Target, a YHS domain protein from Rhodobium: MLIAAMMVAASATVFGGARAEEAFSPFGERVLSDPMTGLALGGYDPVAYFADRKPRVGKREYEIIVNGAVWRFVNRGNMEAFRAAPEVYTPRYGGYGALSVTMGYTVEASPLIWTIHQNRLYFFGSPVNRTVWMKDPEQFVKAGEKKWPAIEKTLVR
Starting binder, an 87-residue, three-helix minibinder: SQSNLSPEEKRALRISGGLVIAKLAIKFARKAKDKDPEDFEELKEQAKEVLKDVKEEIEELEKSNPKKAKEYKKKLKEVEKELKKLD

Co-folded model of the target and the binder:
């Protein structure tokens, strides 16, 4: 009952801009992270997407804790860049799938399915989600920014 | 951490979310039809793949909740009709 009602409302909000009465996440964390290790992005370096334009696996010796999650980097330079301006390099929507956020909920995303749009990092749960989002990134960003505050309030960490 | 949703509720989310994603892919395919044939075919194929996944999720749901699965099958048929209109 609740899921069906929320999914109907999410369908409406993608095109109308109006939000359903409900936002939810099946996760508890504001940053999508491994429940055993706390690693954000599966240990992929969030700065590398900007610096190298590709996913790169970070190293244990270059890690810091920010916003309750562990972030790893390929080198000290990337780690210091992140430390200096985490709001620039952290993914939008806690690293959750950017398309589902426009529908009012979160899903797990892959560090290998990504884009940078207007200098912000986005991730997706599947290649089709990225393809669809990329057809109108301005509209989906607008919708996601509108939905995210309510979703974020349902997250506890 | 543990989700607030049961396995059946998570499946329902995947079904309903997939239907929305397929509708979006169909919408963009329709916009591409006379302008970008490669984009049109890619989006149409991606909609097919999403609907195939949705169908599989509905079949799994049917094992535990055939009444709800029937409701989702009706919604799936509606989206499949929209996909066929692209041809």
């Amino acid at each position: 009952m609740l899921i069906a009602a929320m999914m109907v409302a999410a369908s409406a909000t993608v095109f109308g801009g109006a939000r359903a009465e409900e936002a939810f996440s099946p996760f508890g964390e504001r940053v999508l992270s491994d429940p055993m290790t706390g690693l954000a992005l599966g240990g992929y370096d969030p700065v590398a997407y900007f610096a190298d334009r590709k996913p790169r696996v970070g190293k244990r010796e270059y890690e810091i804790i920010v916003n309750g999650a562990v972030w790893r980097f390929v080198n000290r330079g990337n780690m210091e860049a992140f430390r200096a301006a985490p709001e620039v390099y952290t993914p939008r929507y806690g690293g959750y799938g950017a398309l589902s956020v426009t529908m009012g909920y979160t899903v797990e995303a892959s560090p290998l399915i990504w884009t940078i749009h207007q200098n912000r990092l986005y991730f997706f749960g599947s290649p089709v989600n990225r393809t669809v989002w990329m057809k109108d990134p301005e509209q989906f960003v607008k919708a996601g920014e509108k939905k995210w505050p309510a979703i974020e309030k349902t997250l506890v960490r | 951490s543990q989700s607030n949703l049961s396995p059946e509720e998570k499946r329902a989310l995947r079904i309903s979310g997939g239907l929305v994603i397929a509708k979006l892919a169909i919408k963009f395919a329709r916009k591409a039809k006379d302008k970008d044939p490669e984009d049109f075919e890619e989006l149409k194929e991606q909609a097919k793949e999403v609907l195939k996944d949705v169908k599989e999720e509905i079949e799994e749901l049917e094992k535990s909740n055939p009444k709800k699965a029937k409701e989702y099958k009706k919604k799936l048929k509606e989206v499949e009709k929209e996909l066929k209109k692209l041809d």

The site is largely greasy. Target helices supply Leu2, Ile3, Met6, Met7, Ala10, Val14, Phe15, Leu99, Met103, Val128, Val132 and Phe140, and nearby loops add Phe24, Pro26 and Tyr105. Polar character comes mainly from Thr13, Asn129 and Thr131, and charge from Glu29, Lys135 and Asp136. Structures and outcomes alike are computed, not measured: each effect reported here rests on how a structure prediction model scores the interface. Residues are called the binder's or the target's throughout, and the starting binder is the first baseline.

The first mutant carries L13F and K23R, both in binder helix 1, and predicted affinity falls. In the baseline, Leu13 rests against target Phe24. Phe13 reaches further, meeting Phe15, Phe24, Tyr105 and Val107, while residue 23 has no steady contact as either Lys or Arg. The binder shifts, however, and Ile21 loses Met103 while Leu24 loses Phe140. A likely reading is that the bulkier ring gains local contact at the expense of the rest of helix 1. The starting design stays the baseline.

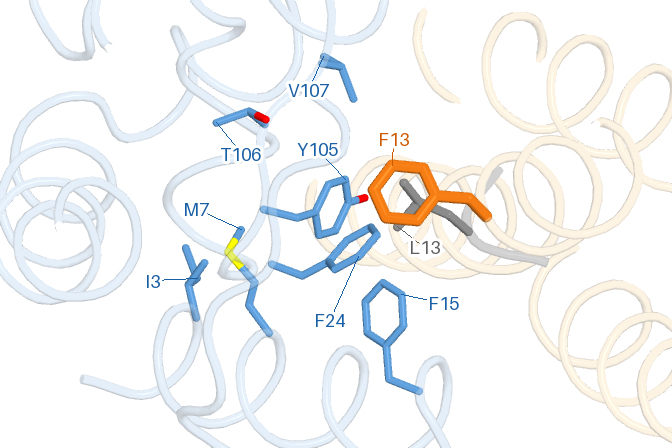
L13F on the binder, with the old side chain in gray, the new one in orange and target residues Ile3, Met7, Phe15, Phe24, Tyr105, Thr106 and Val107 in blue. Only one of the repeated predictions is pictured each time, with dashes for its possible hydrogen bonds; a bond that most other predictions lack is treated as absent in the text.

L5M, in the binder's N-terminal loop, and D39P, in helix 2, are tried together. The modelled interaction gets much weaker, and the model settles on no reliable placement, so the new contacts cannot be read. In the baseline Leu5 only grazes target Phe24, but Asp39 forms a salt bridge with target Lys135. Proline has no charge with which to replace that bridge, which probably contributes to the drop, although L5M is not tested separately. The baseline is unchanged.

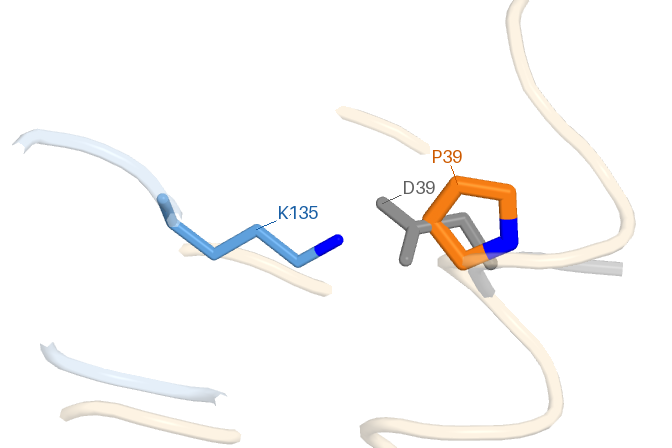
D39P, laid onto the earlier design's pose, beside target Lys135.

Another mutant joins G17E and V20L in helix 1 to Q46Y in helix 2. Predicted binding is greatly reduced, again without a dependable pose. Before the change, Gly17 lies lightly against target Met103 and Tyr105, Val20 sits on Met103, and Gln46 lies on Val128 and Thr131. All three replacements add bulk, and Glu17 also brings charge towards a mostly nonpolar patch; either could be hard to accommodate, but the trial cannot say which matters. None is kept.

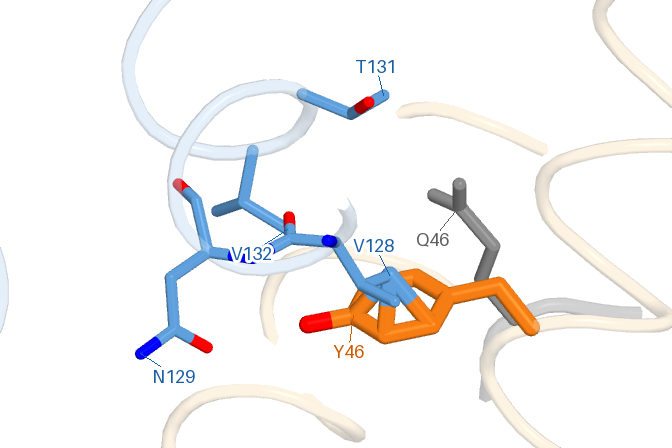
Q46Y on binder helix 2, near target Val128, Asn129, Thr131 and Val132.

Position 46 is replaced again, by Q46I, alongside A12Q in helix 1 and L76Y in helix 3. Predicted affinity increases. Ile46 keeps Thr131 but loses its firm contact with Val128, and neither residue 12 nor residue 76 touches the target steadily before or after. The binder also shifts: Arg14 gains Met7, Val50 exchanges Val128 for Ile3, and Leu13 leaves Phe24. A nonpolar Ile plausibly suits this surface better than an amide, but the three replacements share the credit. All three are carried forward in the new baseline.

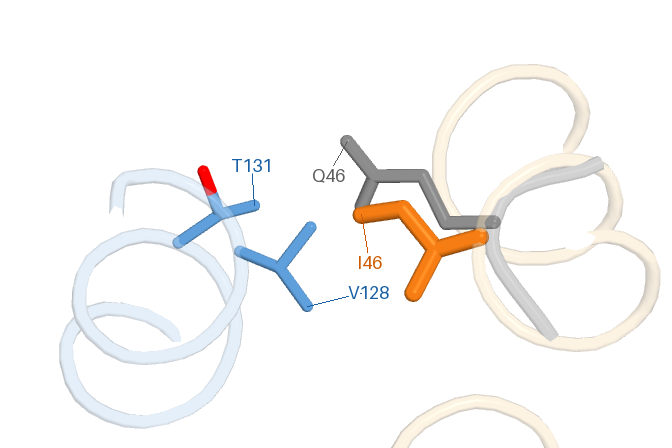
Q46I, with the old binder laid onto the new pose, near target Val128 and Thr131.

L24M in helix 1 and E42Y in helix 2 make up a further mutant, for which predicted affinity is far lower. Leu24 of the baseline sits against target Val132 and Phe140, while Glu42 makes only light contact with Thr131 and Lys135. The mutant has no trustworthy pose, so what Met24 and Tyr42 do is unknown. Met is as greasy as Leu, so loss of nonpolar character at position 24 does not explain the fall. The baseline stands.

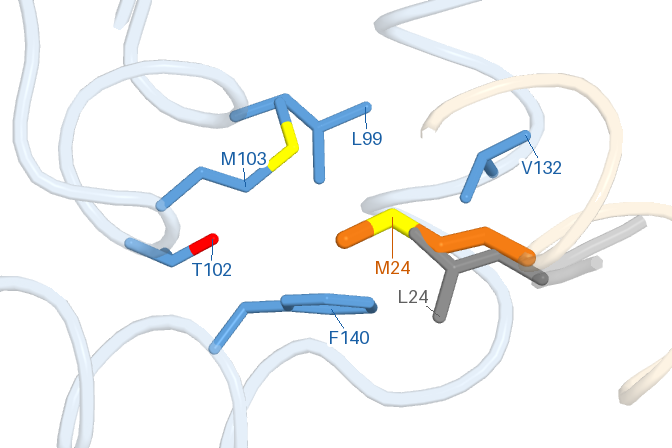
L24M on binder helix 1, with target Leu99, Thr102, Met103, Val132 and Phe140.

The pair L5G and L24A trims two nonpolar side chains, and the modelled interaction becomes much weaker. Leu5 now lies on target Ala12 and Thr13 in the baseline; Gly5 touches nothing steadily. Ala24 keeps only a slight contact with Val132 and loses Phe140. The binder moves, and Val50 gives up Ile3. Lost nonpolar surface is the simplest inference, with the two positions' shares left unresolved. Neither replacement is retained.

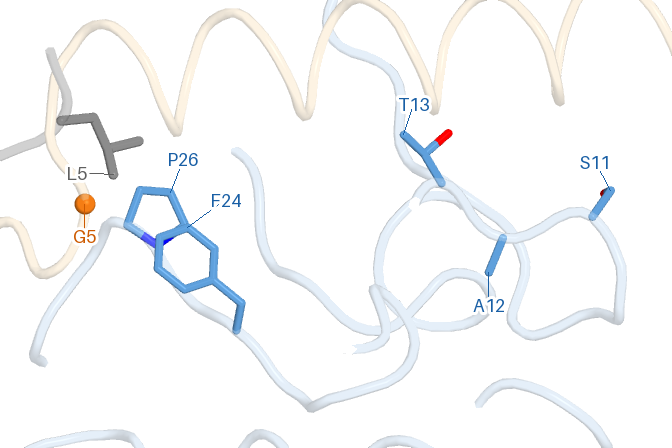
L5G in the binder's N-terminal loop, near target Ser11, Ala12, Thr13, Phe24 and Pro26.

With L5F, S16A and D53E combined, predicted binding is reduced. Phe5 trades Ala12 and Thr13 for Phe15, Phe24 and Pro26, an apparently good aromatic neighborhood. Ser16, which brushes Phe15, becomes an Ala that brushes Ala10 and Val14. In helix 2, Glu53 gains a side-chain hydrogen bond to the backbone of Ile3 and rests on that residue, where Asp53 made only light contact with Ile3 and Ala4. Yet the binder shifts and Leu13 loses Tyr105. That loss may offset some of the gains, but the contacts do not fully account for the result. The baseline remains as it was.

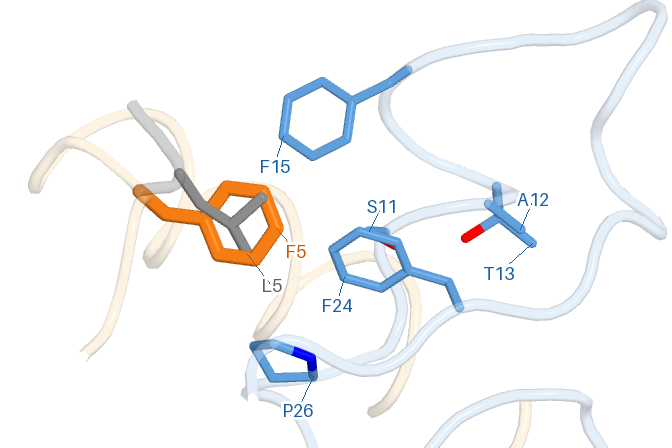
L5F in the binder's N-terminal loop, with target Ser11, Ala12, Thr13, Phe15, Phe24 and Pro26.

L13E, R14M and L24K all fall in helix 1, and together they make predicted affinity drop sharply. The baseline has Leu13 against Thr13 and Tyr105, Arg14 against Met7, and Leu24 against Val132 and Phe140. No reliable pose emerges for the mutant. Two of the replacements put charges where Leu meets mainly nonpolar or aromatic target residues, and burying charge there is probably costly. All three are dropped.

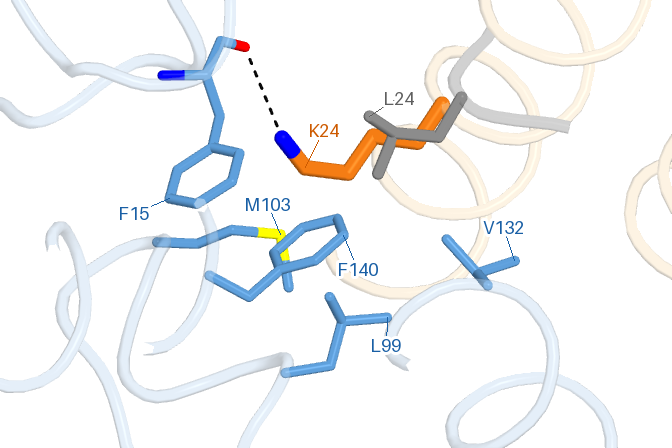
L24K on binder helix 1, near target Phe15, Leu99, Met103, Val132 and Phe140.

Two other helix 1 positions change in the mutant with E9S and I21T: predicted affinity rises. Residue 9 has no steady contact before or after. Ile21 rests on Met103, whereas the smaller Thr21 lies lightly among Leu99, Met103, Val128, Asn129 and Val132. The binder shifts, and Arg14 loses Met7 while Val50 loses Ile3. Fewer firm contacts accompany a better prediction, so contacts alone do not explain it; a smaller side chain at 21 may allow a better overall fit. Both replacements enter the baseline.

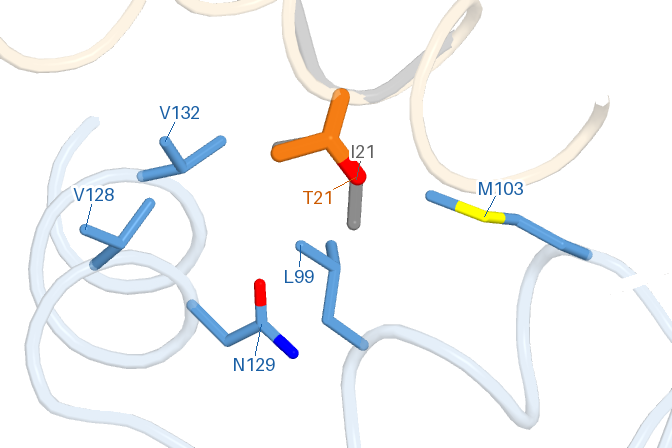
I21T, with the old binder laid onto the new pose, among target Leu99, Met103, Val128, Asn129 and Val132.

Next come K10N and R14Y, again in helix 1, and predicted binding is much reduced. Neither position has a steady target contact in the baseline, and neither gains one. The binder moves, and Leu5 even picks up Phe24. Nothing in these contacts explains so large a loss. Both replacements remove a positive charge, but whether that matters cannot be told from this mutant. The baseline is kept.

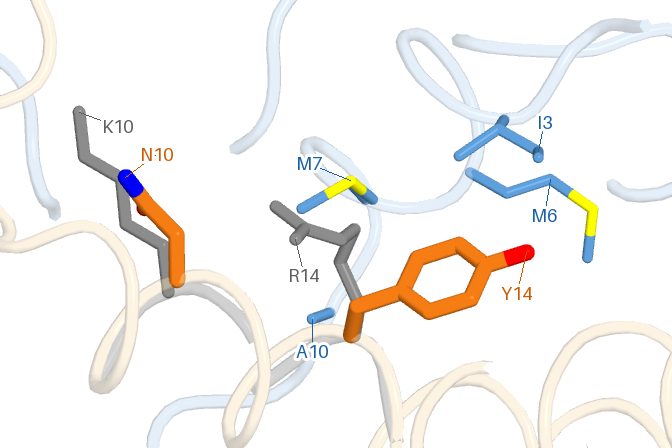
R14Y and K10N, with the old binder laid onto the new pose, near target Ile3, Met6, Met7 and Ala10.

L13I is paired with E49Q in helix 2, and the modelled interaction gets weaker. Leu13 merely grazes Tyr105 in this baseline. Ile13 sits on Ile3, Phe24 and Tyr105, and its backbone hydrogen-bonds with the backbone of target Ala4. Residue 49 makes no steady contact in either form. The mutant shifts, and its richer contacts at position 13 do not explain the poorer prediction. Leu13 and Glu49 stay.

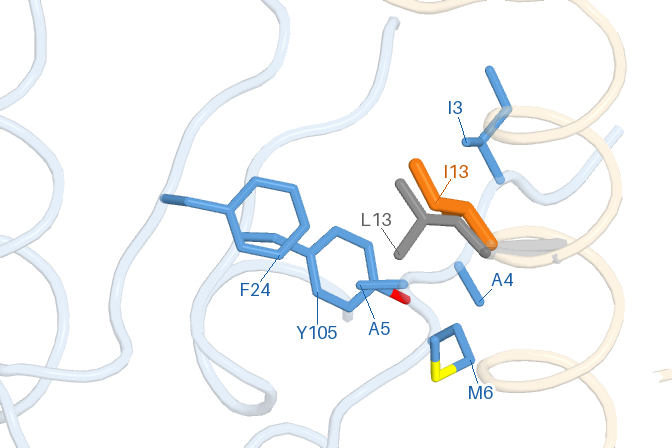
L13I, with the old binder laid onto the new pose, near target Ile3, Ala4, Ala5, Met6, Phe24 and Tyr105.

In the mutant with S3D in the N-terminal loop and R14K in helix 1, predicted affinity is lower. Ser3 lightly meets target Phe27 and Gly28; Asp3 ends up close to Glu108, another negative charge. Residue 14 has no steady contact as Arg or Lys. Repulsion between the like charges is a reasonable partial explanation, although the whole binder also shifts. The baseline does not change.

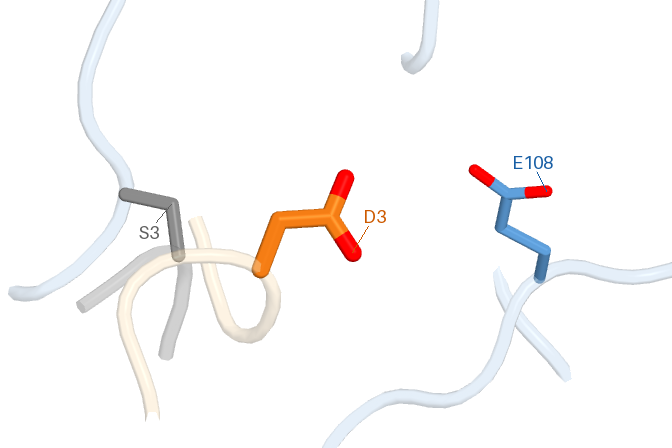
S3D, with the old binder laid onto the new pose, near target Glu108.

Q2Y and G17Y introduce two aromatic rings, one in the loop and one in helix 1. Predicted affinity decreases strongly. The side chain of Gln2 hydrogen-bonds to the backbone of target Gly104 and Thr106 and to Thr106 itself, and it rests on Tyr105; Tyr2 keeps none of this. Tyr17, by contrast, gains Ser100, Met103, Tyr105 and Asn129, including a hydrogen bond to Asn129, where Gly17 only skims Met103 and Tyr105. The gains at 17 evidently do not make up for the losses elsewhere, though the binder's shift blurs the cause. Neither Tyr is adopted.

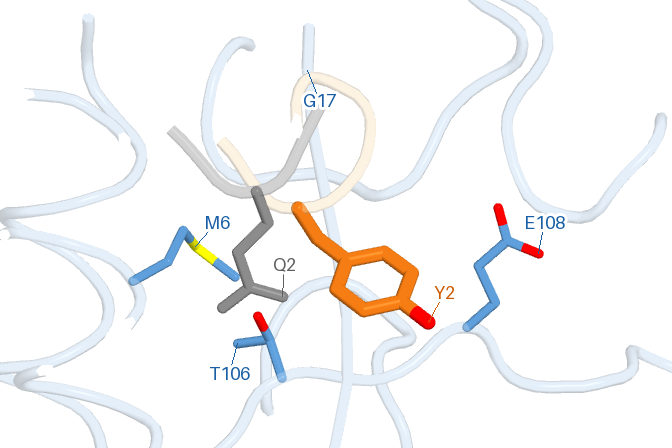
Q2Y, with the old binder laid onto the new pose, near target Met6, Gly17, Thr106 and Glu108.

Position 2 changes again in Q2L, this time with L13W, and predicted binding is again far poorer. Leu2 cannot make the hydrogen bonds of Gln2 and has only a light contact with Phe24. Trp13 covers Met6, Phe24 and Tyr105, well beyond Leu13's slight touch on Tyr105. Meanwhile the binder shifts and Phe28 loses Val132. Loss of the polar contacts at position 2 probably hurts, but the bulky Trp could equally be involved. The baseline carries on unaltered.

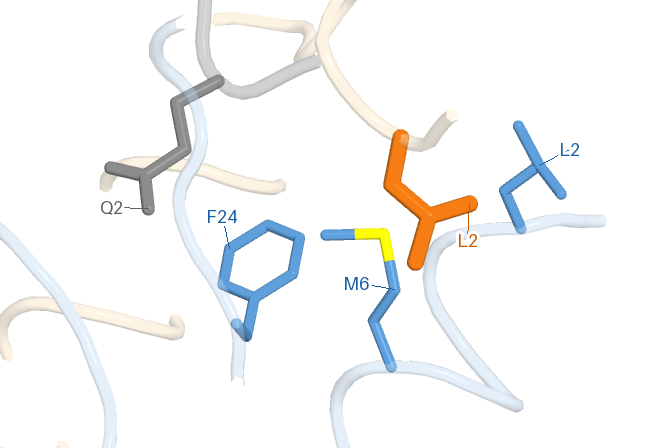
Q2L, with the old binder laid onto the new pose, near target Leu2, Met6 and Phe24.

K10A, R14Y and L24E are combined in helix 1, and the modelled interaction becomes far weaker. The binder adopts a different pose. Tyr14 now meets Pro127 and Val128 and hydrogen-bonds to Thr131, while residue 10 still has no steady contact. Leu24 gives up Val132 and Phe140, and Glu24 lies against Tyr105 instead. An acid is a poor substitute for Leu against Val and Phe, which may help to displace the binder. No replacement is kept.

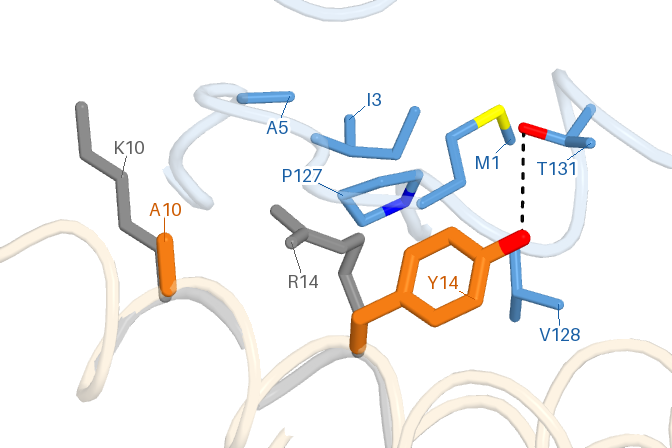
R14Y and K10A, with the old binder laid onto the new pose, near target Met1, Ile3, Ala5, Pro127, Val128 and Thr131.

S9E and K27Y, also in helix 1, are introduced together, and predicted affinity is higher. Neither position has a steady contact beforehand. Glu9 now lies on Phe15, and Tyr27 covers Leu2 and Ile3. As the binder shifts, Lys10 gains Pro26, Leu13 gains Val14 and Leu24 gains Ile3. An aromatic ring over Leu and Ile is a plausible source of improvement, but Glu9 shares the credit. Both join the baseline, with position 9 thereby returning to its original Glu.

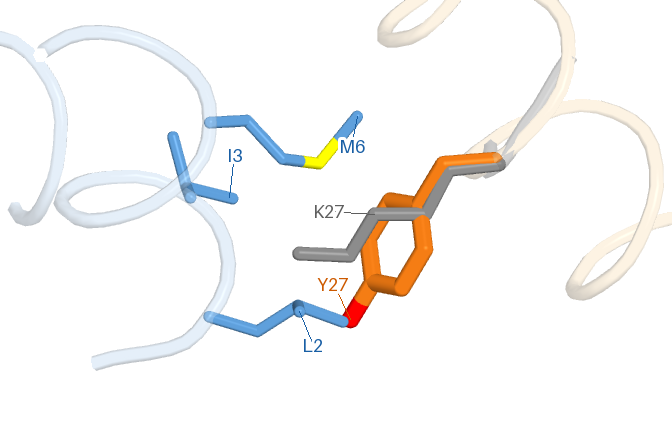
K27Y, with the old binder laid onto the new pose, near target Leu2, Ile3 and Met6.

S16A in helix 1 and Y72F in helix 3 each remove a hydroxyl group, and predicted affinity is essentially unchanged. Ser16 rests on Ala10 and Thr13; Ala16 touches them only lightly, along with Val14. Residue 72 stays on Thr13 as Tyr or Phe, so its hydroxyl seems unnecessary for that contact. The Lys68 side chain also gains a hydrogen bond to the backbone of Thr13. These small differences may simply balance. The baseline keeps Ser16 and Tyr72.

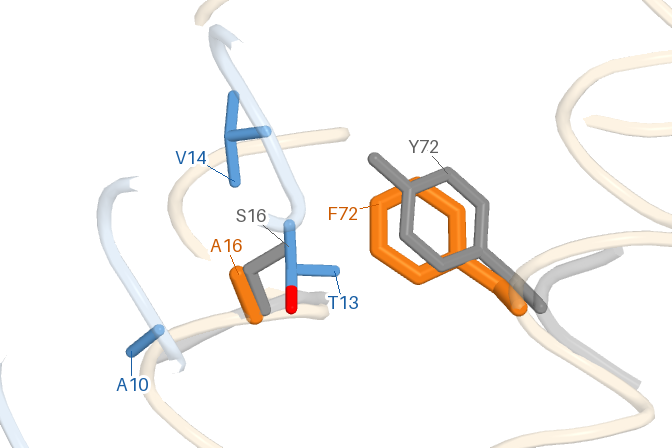
S16A and Y72F on the binder, near target Ala10, Thr13 and Val14.

The best design overall is therefore the one that adds S9E and K27Y. Relative to the start it carries A12Q, I21T, K27Y, Q46I and L76Y, and its predicted binding is far better.

Final binder: SQSNLSPEEKRQLRISGGLVTAKLAIYFARKAKDKDPEDFEELKEIAKEVLKDVKEEIEELEKSNPKKAKEYKKKYKEVEKELKKLD

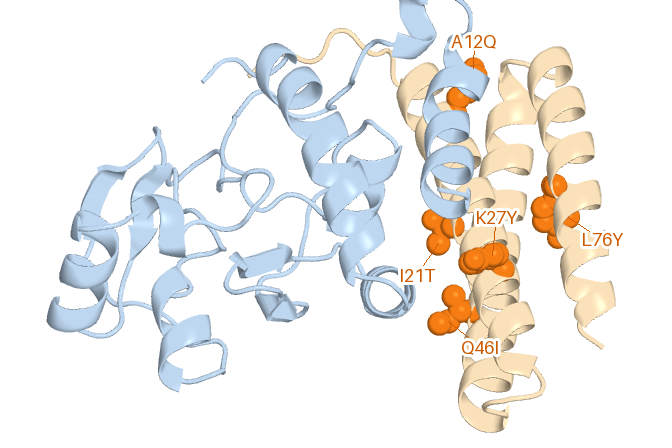
The whole final complex, with the target in pale blue, the binder in pale orange and the side chains that differ from the start as orange spheres.

What the predictions favor is a binder whose first helix lays a nonpolar face along the target. Leu24 is its center, meeting Ile3, Met6, Val132 and Phe140. Met, Ala, Lys and Glu there all accompany large predicted losses, always with other replacements, so Leu is the safest choice. Val20 and Phe28 extend this surface, and Tyr27 adds an aromatic cover over Leu2 and Ile3. At position 13, a medium-sized Leu is favored: Phe, Ile and Trp gain contacts yet come with poorer predictions, as does charged Glu. In the loop, Leu5 meets Phe15 and Phe24, and mutants with Met, Gly or Phe there all do worse.

Helix 2 needs two kinds of side chain. Asp39 supplies a negative charge for target Lys135, and Leu43 lies against the same residue. Ile46 offers a compact nonpolar contact to Val128 and Thr131; the mutant with Tyr there fares badly.

It seems wise to avoid charge in the greasy center, bulk at Gly17, and a negative charge at position 3, near Glu108. Gln2 also merits keeping, since both mutants that replace it do much worse, although its hydrogen bonds are not among the final design's main contacts. Lys10 and Arg14 call for similar caution, for reasons the contacts leave unclear. Above all, extra contact at one position is no guarantee of a better prediction: the whole binder has to keep its fit.